# Designing a minibinder against a DUF1934 protein

The surface covered by the binder consists of the edge of a β-sheet and the loops beside it, with hydrophobic side chains in the middle and glutamates on either flank. It belongs to a DUF1934 domain-containing protein from Candidatus Coproplasma, and the binder is an 87-residue miniprotein. Nothing here is measured experimentally: structures and binding effects alike are computational predictions.

Target sequence: MKVKINIHTAADCGEQNFRTYGELEFSEFGFSVSYRLDGDDCILEFNAVRAVQRRSGRLTFIMEFAEGEETECVLSEGGSNFVFPVFTETLGASISEEGCTLSLDYLQGEERERTALVFIAERWRERDERRVPRRREN

Starting binder: MNVYEKFLKNADELRKLVAKYLKEEEGLEPEDYKMSATIYIKWSKKLGKIMYRLEIEVKLKDGKDGDKIIFTLIYDQDGNIYSFTIN

Folding the sequences together gives this model.
Amino acid sequence: MKVKINIHTAADCGEQNFRTYGELEFSEFGFSVSYRLDGDDCILEFNAVRAVQRRSGRLTFIMEFAEGEETECVLSEGGSNFVFPVFTETLGASISEEGCTLSLDYLQGEERERTALVFIAERWRERDERRVPRRREN
Amino acid sequence: MNVYEKFLKNADELRKLVAKYLKEEEGLEPEDYKMSATIYIKWSKKLGKIMYRLEIEVKLKDGKDGDKIIFTLIYDQDGNIYSFTIN
Repeated sequence: MKVKINIHTAADCGEQNFRTYGELEFSEFGFSVSYRLDGDDCILEFNAVRAVQRRSGRLTFIMEFAEGEETECVLSEGGSNFVFPVFTETLGASISEEGCTLSLDYLQGEERERTALVFIAERWRERDERRVPRRREN
Repeated sequence: MNVYEKFLKNADELRKLVAKYLKEEEGLEPEDYKMSATIYIKWSKKLGKIMYRLEIEVKLKDGKDGDKIIFTLIYDQDGNIYSFTIN
């Protein structure tokens, strides 16, 4: 399923909004969304219990979320690995005919910085005008 | 069956019940309204199971803002129904 993606992040340092496009896939157990962010390849996998965000490119990381649990973010940069704790306060998922949503409230790092993240994937259809199709003559 | 297909199946079943209710109790026919469905999915640590909140929103086409009816079904992964409400 092709999707339009909105990512809203709110933390002590401020709010950010990212918009991109990607592909939403469903499994028996959850959701997988593949997309690009600042030239990096990203995958978000989630269900009602757990979420895993993976980013690969200039910045490579894996961040795991599980409600009421302490998990880890593993960040790789320049051949060095950094590991910091992530405590997820709330995790919520929804499905509609138009797509899916993941909501997270979590504490990150030793500083326990509070972060709210809302990930929205909505079905979209690329307009035919963007693909200037060659008309068949017969 | 994937999770989206399960959602569509459950939503379709509830849509049929809601449509019957609207016709019998409110005198509304399908051409009088639009329905939309959303399911919220949450792990309940207390109950040790996944909980579902399926909402059917019914909007009348002759359309004053706030003229909507929300049907809410709360159930678990085993199919046990906890509540059904109309607002």

In the starting model, the binder's first strand runs along the target's edge, with backbone hydrogen bonds from binder I39 and I41 to target I95 and A93. The binder's first helix sets V3 and Y4 against target F26 and I95, and F7 against target I95, S96 and E97. Each round applies a set of mutations to the current lead, meaning the best design so far, and is judged against it. Mutations always refer to the binder.

1. The prediction for N2Y/V3W is that binding is sharply down. In the lead, binder N2 sits in a loop against target F26 and S27, while V3, on the first helix, nestles among target F26, F29, G30, F31 and I95. The variant cannot be placed reliably on the target. Tryptophan may be too large for the valine's site, although the tyrosine could also contribute. The starting design remains the lead.

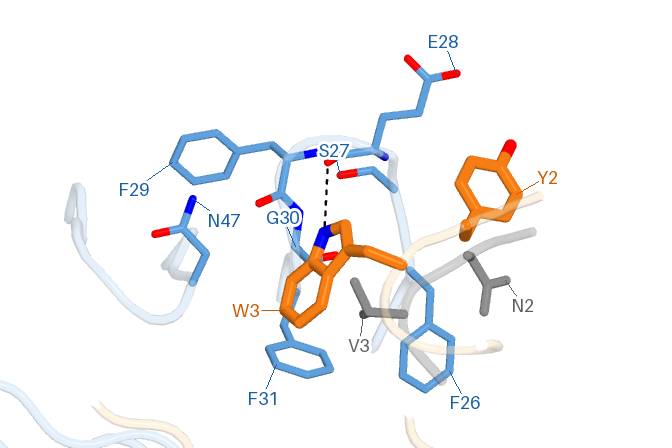
N2Y/V3W near target F26, S27, F29 and F31, with old side chains gray, new ones orange and target residues blue. These views use one predicted model apiece and draw its polar contacts as dashes; the text counts only contacts that most of the models share.

2. With A37M/T38N, predicted affinity is much worse. Both positions lie on the binder's first strand, where the backbone of A37 hydrogen-bonds to target E97 and T38 only grazes target S94, I95 and S96. No dependable complex emerges. Asparagine generally favors strands less than threonine does, and methionine needs more room than alanine, so either could disturb the pairing.

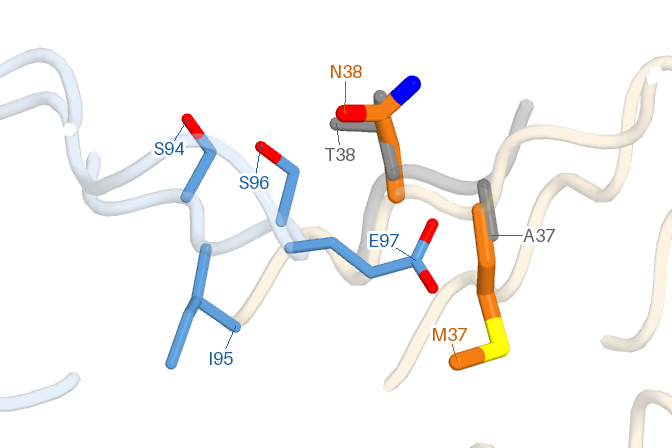
A37M/T38N beside target S94, I95, S96 and E97.

3. With Y4G/I41F, the binder is expected to grip the target far less well. Binder Y4 rests on target M1, F26 and I95 and hydrogen-bonds to target R123 and the E97 backbone; binder I41 lies against target A48 and I95. The variant's position is uncertain. Glycine removes a whole side chain and tends to loosen helices, while phenylalanine may crowd the paired strands.

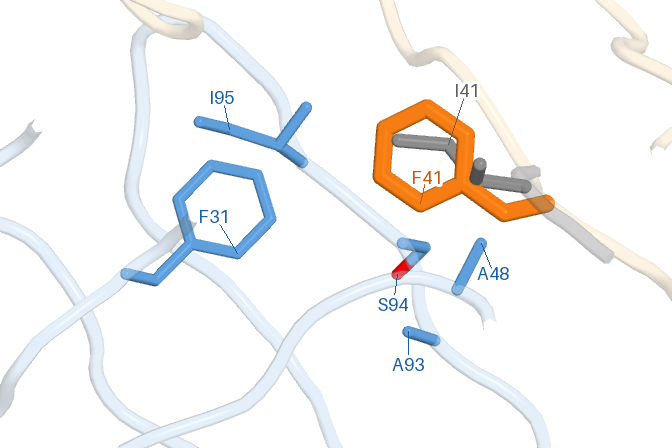
I41F among target F31, A48, A93 and I95.

4. The computed effect of R15M/A37K, judged against the current lead, is a large reduction in binding. Both original residues engage target E97, R15 by a salt bridge from the helix and A37 through its backbone. Methionine cannot form that bridge. A lysine at 37 might seem able to replace the charge, but the model finds no convincing bound arrangement to support the idea.

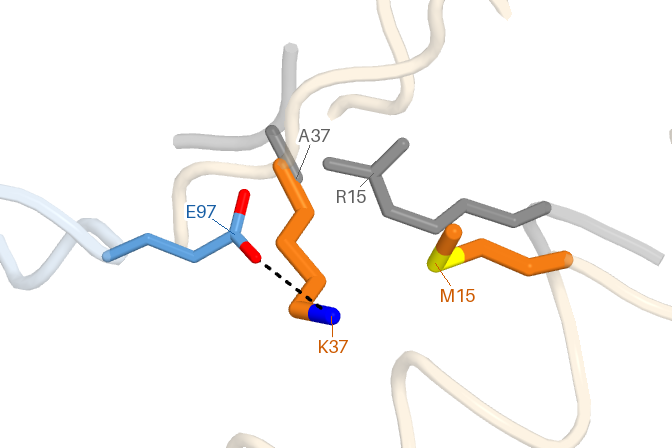
R15M/A37K with target E97.

5. For Y4K/F7V/I41V, predicted affinity falls steeply. The binder's helix gives up two aromatic rings, which together cover target M1, F26 and I95 through E97, and the strand residue facing target A48 and I95 becomes shorter. The new contacts cannot be assigned with confidence. Thinner hydrophobic cover around target I95 is a plausible cause, though no single mutation can be blamed.

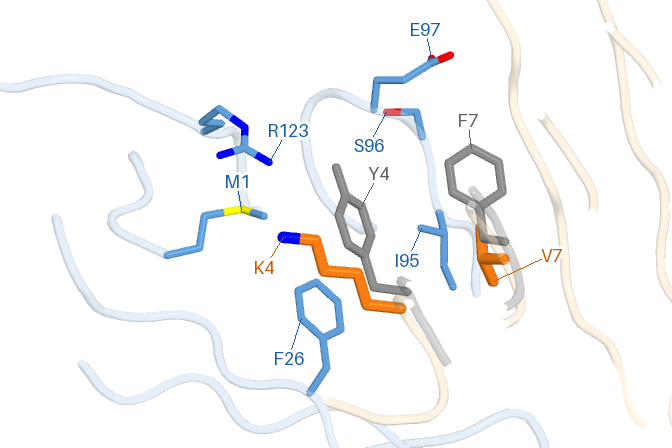
Y4K/F7V laid onto the lead's pose, near target F26, I95, E97 and R123.

6. The modelled binding outcome for Y4F/A37Q is a heavy loss. Phenylalanine keeps the ring of binder Y4 but lacks the hydroxyl available for hydrogen bonding to target E97 and R123. Glutamine puts a longer, polar side chain on the strand near target E97. With no trustworthy structure for the variant, the missing hydroxyl and the added bulk both remain possible explanations.

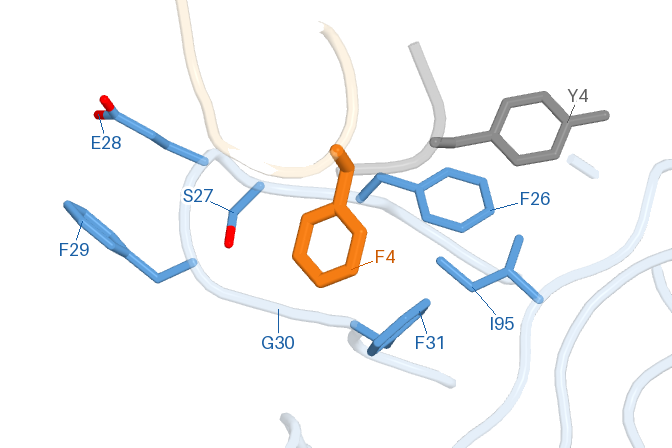
Y4F superimposed on the lead's pose, with target F26, F31 and I95.

7. The call for V3Y/W43Y is that predicted binding is far down. Binder Y3 keeps the backbone bond to target S27 and reaches target E28 and N47, but leaves F26. Binder Y43 still meets target V49 and adds a backbone bond to A48, and binder K45 gains one to the target E67 backbone. However, binder Y4 loses its packing against target I95 and its hydrogen bonds to E97 and R123. The larger residue at 3 may be displacing its neighbor, at a cost the new contacts do not repay.

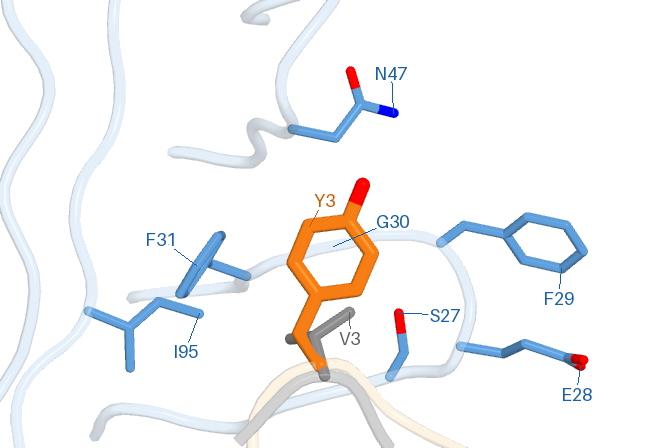
V3Y against target S27 through F31, N47 and I95.

8. Next is Y4T/L8R, for which computed affinity worsens greatly. Binder L8, on the helix, only brushes target E97, so arginine there could in principle add a salt bridge. Threonine at 4, however, is probably too short to span target F26 and R123 as tyrosine does. The model settles on no clear placement, leaving the value of R8 alone unknown.

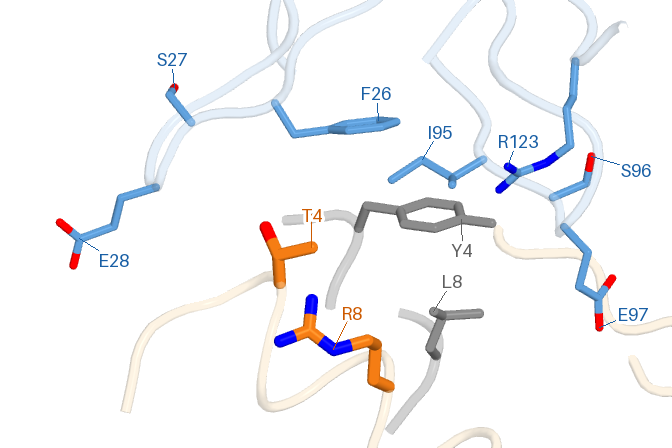
Y4T/L8R laid onto the lead's pose, beside target F26, I95, E97 and R123.

9. With V3Q/L8Y/I39H, the binder's predicted grip is much weaker. Binder V3 and I39 both press on target I95 in the lead, whereas L8 is peripheral. The variant has no well-defined docking. Glutamine and histidine bring polar groups to a largely hydrophobic patch, and burying such groups without hydrogen-bond partners is likely to be costly.

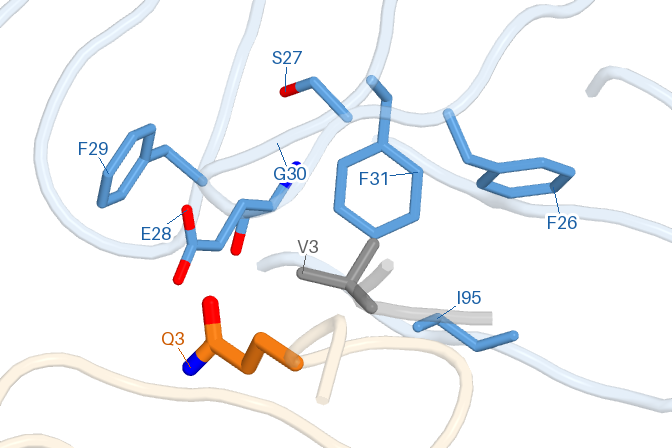
V3Q overlaid on the lead's pose, among target F26, F29, F31 and I95.

10. The predicted effect of Y40V/K42V on binding is a large reduction. On the binder's first strand, Y40 lies over target S94, and K42 forms a salt bridge with target E67 and a hydrogen bond to the L91 backbone. Valine suits strands, yet no reliable complex results. Presumably that preference cannot make up for losing the ring, the charge or both.

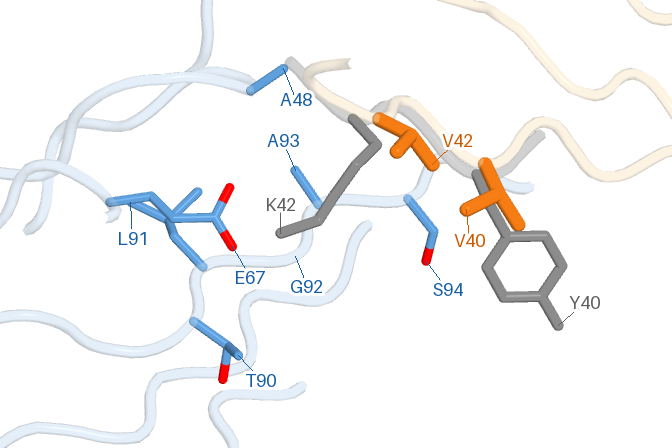
Y40V/K42V near target E67, L91 and S94.

11. For K6V/I39V/I41R, modelled affinity falls a long way, and the binding mode is unresolved. In the lead, K6 on the binder's helix scarcely reaches target E28, while I39 and I41 both contact target I95. Arginine at 41 is the likeliest source of trouble, since it brings a long, charged side chain to the nonpolar site by target A48 and I95. It is not tested alone.

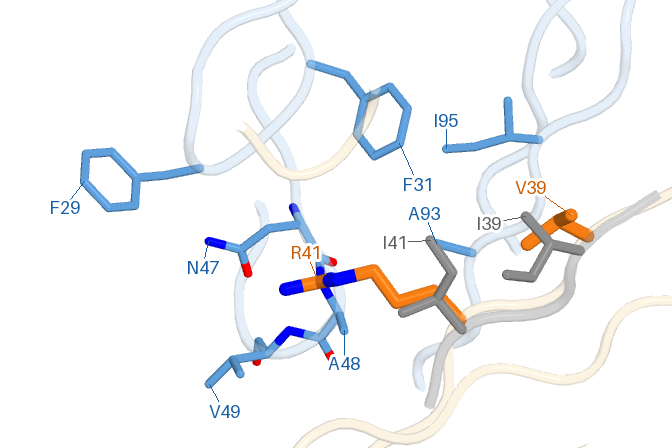
I39V/I41R laid onto the lead's pose, with target F31, A48, A93 and I95.

12. The predicted binding outcome for A37Y/T38I, still against the starting design, is a loss. Binder Y37 leans on target E97 in place of the former backbone hydrogen bond, and I38 makes fuller contact with target S94 and S96. Meanwhile, binder R15 loses its salt bridge to target E97, and binder I39 and I41 no longer pack against target I95. Extra bulk on the strand seems to unsettle the surrounding fit.

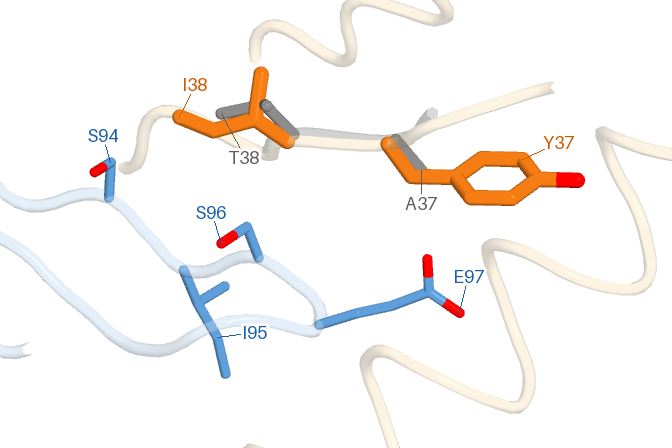
A37Y/T38I along target S94 through E97.

13. The prediction for Y4R/R15K is that binding is up. Binder R4 stays against target M1 and F26 and hydrogen-bonds to the backbone of target S96 as well as E97, while K15 preserves the E97 salt bridge. Position 4 gives up target I95, and its hydrogen bond to target R123 becomes a close approach of like charges. Arginine's ability to donate several hydrogen bonds may outweigh these costs, though K15 could share the credit. Both mutations pass into the new lead.

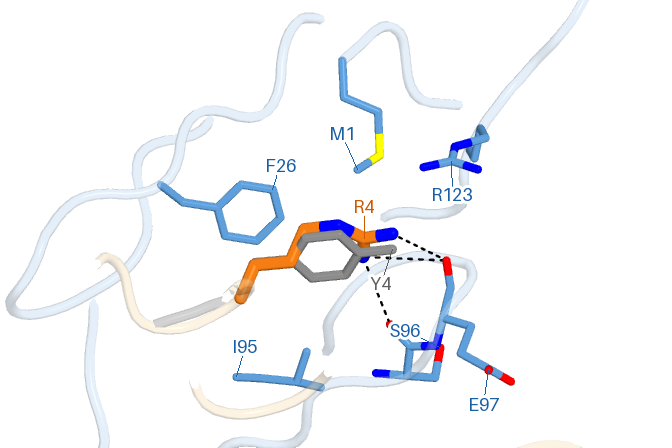
Y4R among target M1, F26, S96, E97 and R123.

14. For K15H/K42V, expected affinity is far worse. In the current lead, binder K15 pairs with target E97, and K42 pairs with target E67 while also contacting L91. Histidine is shorter than lysine and mostly neutral, and valine is uncharged. The variant cannot be positioned with any certainty, plausibly because both flanking salt bridges are gone. The lysines stay.

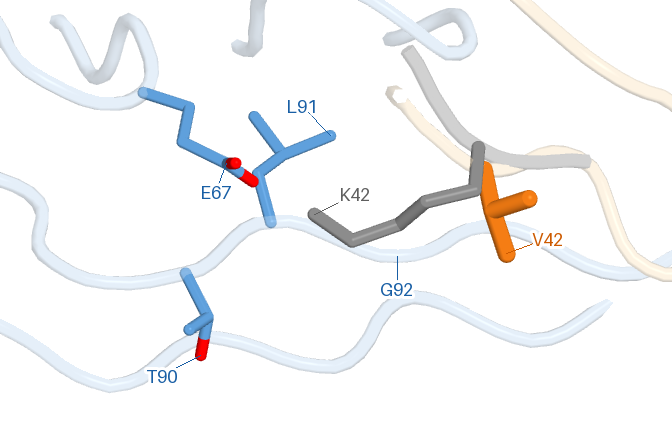
K42V superimposed on the lead's pose, near target E67 and L91.

15. With Y40F/W43Y, the binder is predicted to grip the target better. On the first strand, F40 covers target S94 as tyrosine does, suggesting that the hydroxyl is dispensable. Binder W43 only skims target A48 and E67 in the current lead, whereas Y43 sits against target V49. The smaller ring may fit more easily, which would point to V3Y as the problem in round 7. Both mutations are carried forward.

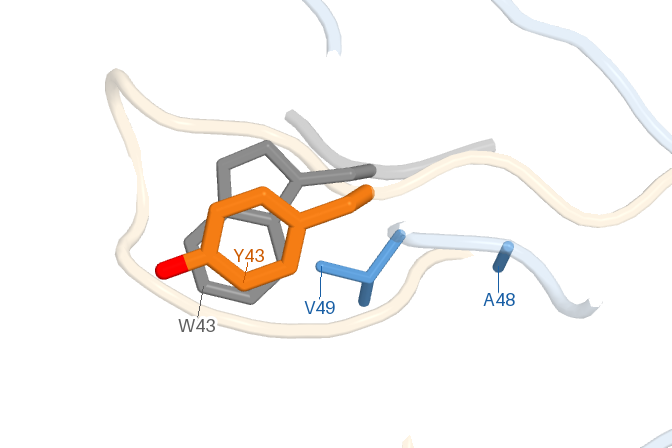
W43Y beside target A48 and V49.

16. The computed effect of N2Q/K42S is a severe reduction in binding. Glutamine lengthens the binder's loop residue next to target F26 and S27, and serine has neither the charge nor the reach that K42 uses at target E67 and L91. No credible pose is found. As in rounds 10 and 14, losing K42 accompanies a large drop, which implicates the lysine without isolating it. The lead is unchanged.

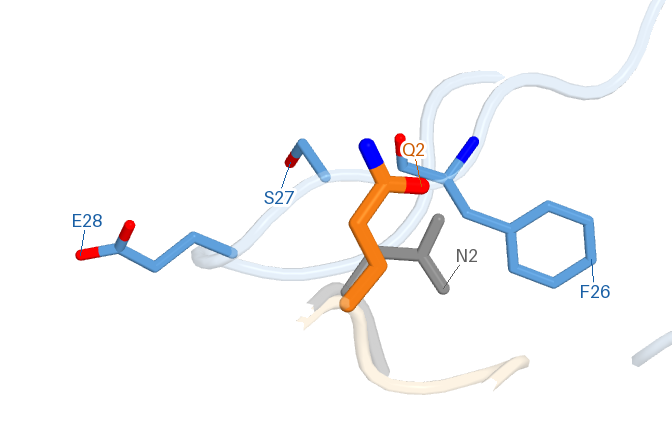
N2Q next to target F26, S27 and E28.

17. For V18A/I39V/Y82H, predicted affinity rises. Binder V39 retains isoleucine's backbone pairing and side-chain contact with target I95, and binder A37 now also packs against target E97. Positions 18, on the first helix, and 82, on the fourth strand, have no persistent target contact before or after. The contacts therefore explain little of the gain, although I39V, also present in round 11, is evidently tolerated here. All three mutations join the lead.

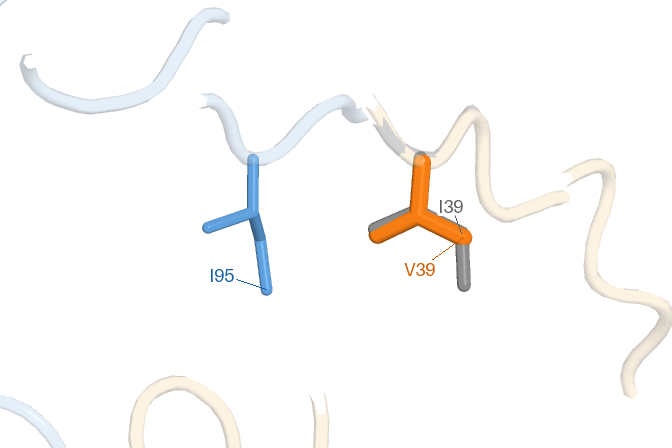
I39V against target I95.

18. The modelled binding outcome for V3T/Y43F/I50L, compared with the current lead, is a loss. Binder T3 adds a hydrogen bond to the target S27 backbone but, of valine's packing partners, keeps only target F29. Binder F43 eases away from target V49, and L50, on the second strand, only grazes target A48, where isoleucine rests firmly. Looser hydrophobic packing probably outweighs the added bond, and these mutations are not kept.

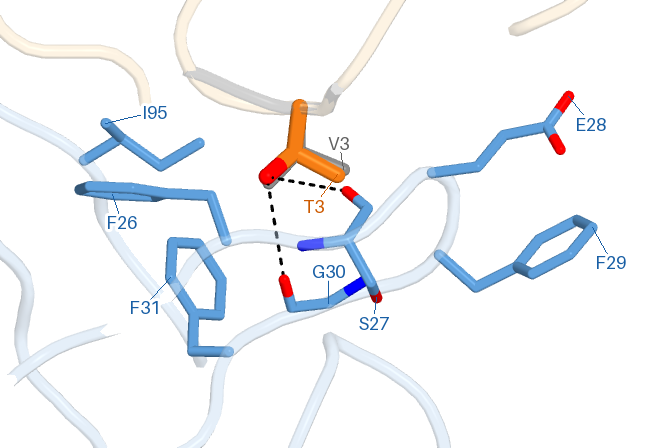
V3T among target F26, S27, F29, F31 and I95.

The best design overall comes from round 17 and carries Y4R/R15K/V18A/I39V/Y40F/W43Y/Y82H. It is predicted to bind far better than the starting design, and its interface is modelled with confidence.

Final binder: MNVREKFLKNADELKKLAAKYLKEEEGLEPEDYKMSATVFIKYSKKLGKIMYRLEIEVKLKDGKDGDKIIFTLIYDQDGNIHSFTIN

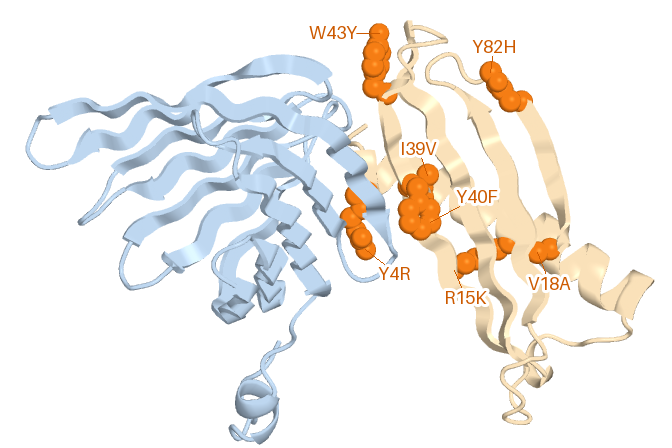
The final complex, with the target pale blue, the binder pale orange and side chains that differ from the start as orange spheres.

What does this target want from a binder? Since every round changes several residues, the preferences at single positions are inferences. The predictions favor a strand whose backbone pairs with target A93 and I95, backed by closely fitting hydrophobic side chains: valine at binder position 3, valine or isoleucine at 39, and isoleucine at 41, with F7 also covering target I95. Beside this core, they favor an aromatic ring at 40 over target S94, tyrosine at 43 against target V49, and isoleucine at 50 against target A48.

On the flanks, the predictions favor long, positively charged binder side chains: lysine at 42 for target E67, lysine or arginine at 15 for target E97, and arginine at 4 for the backbone of target S96 and E97. They disfavor designs that put bulky or polar residues at 3, replace I41, enlarge A37, place a small residue at 4, or remove the charge at 15 or 42. On this surface, a new contact is unlikely to help predicted binding if it comes at the expense of the packing around target F26 and I95 as a whole.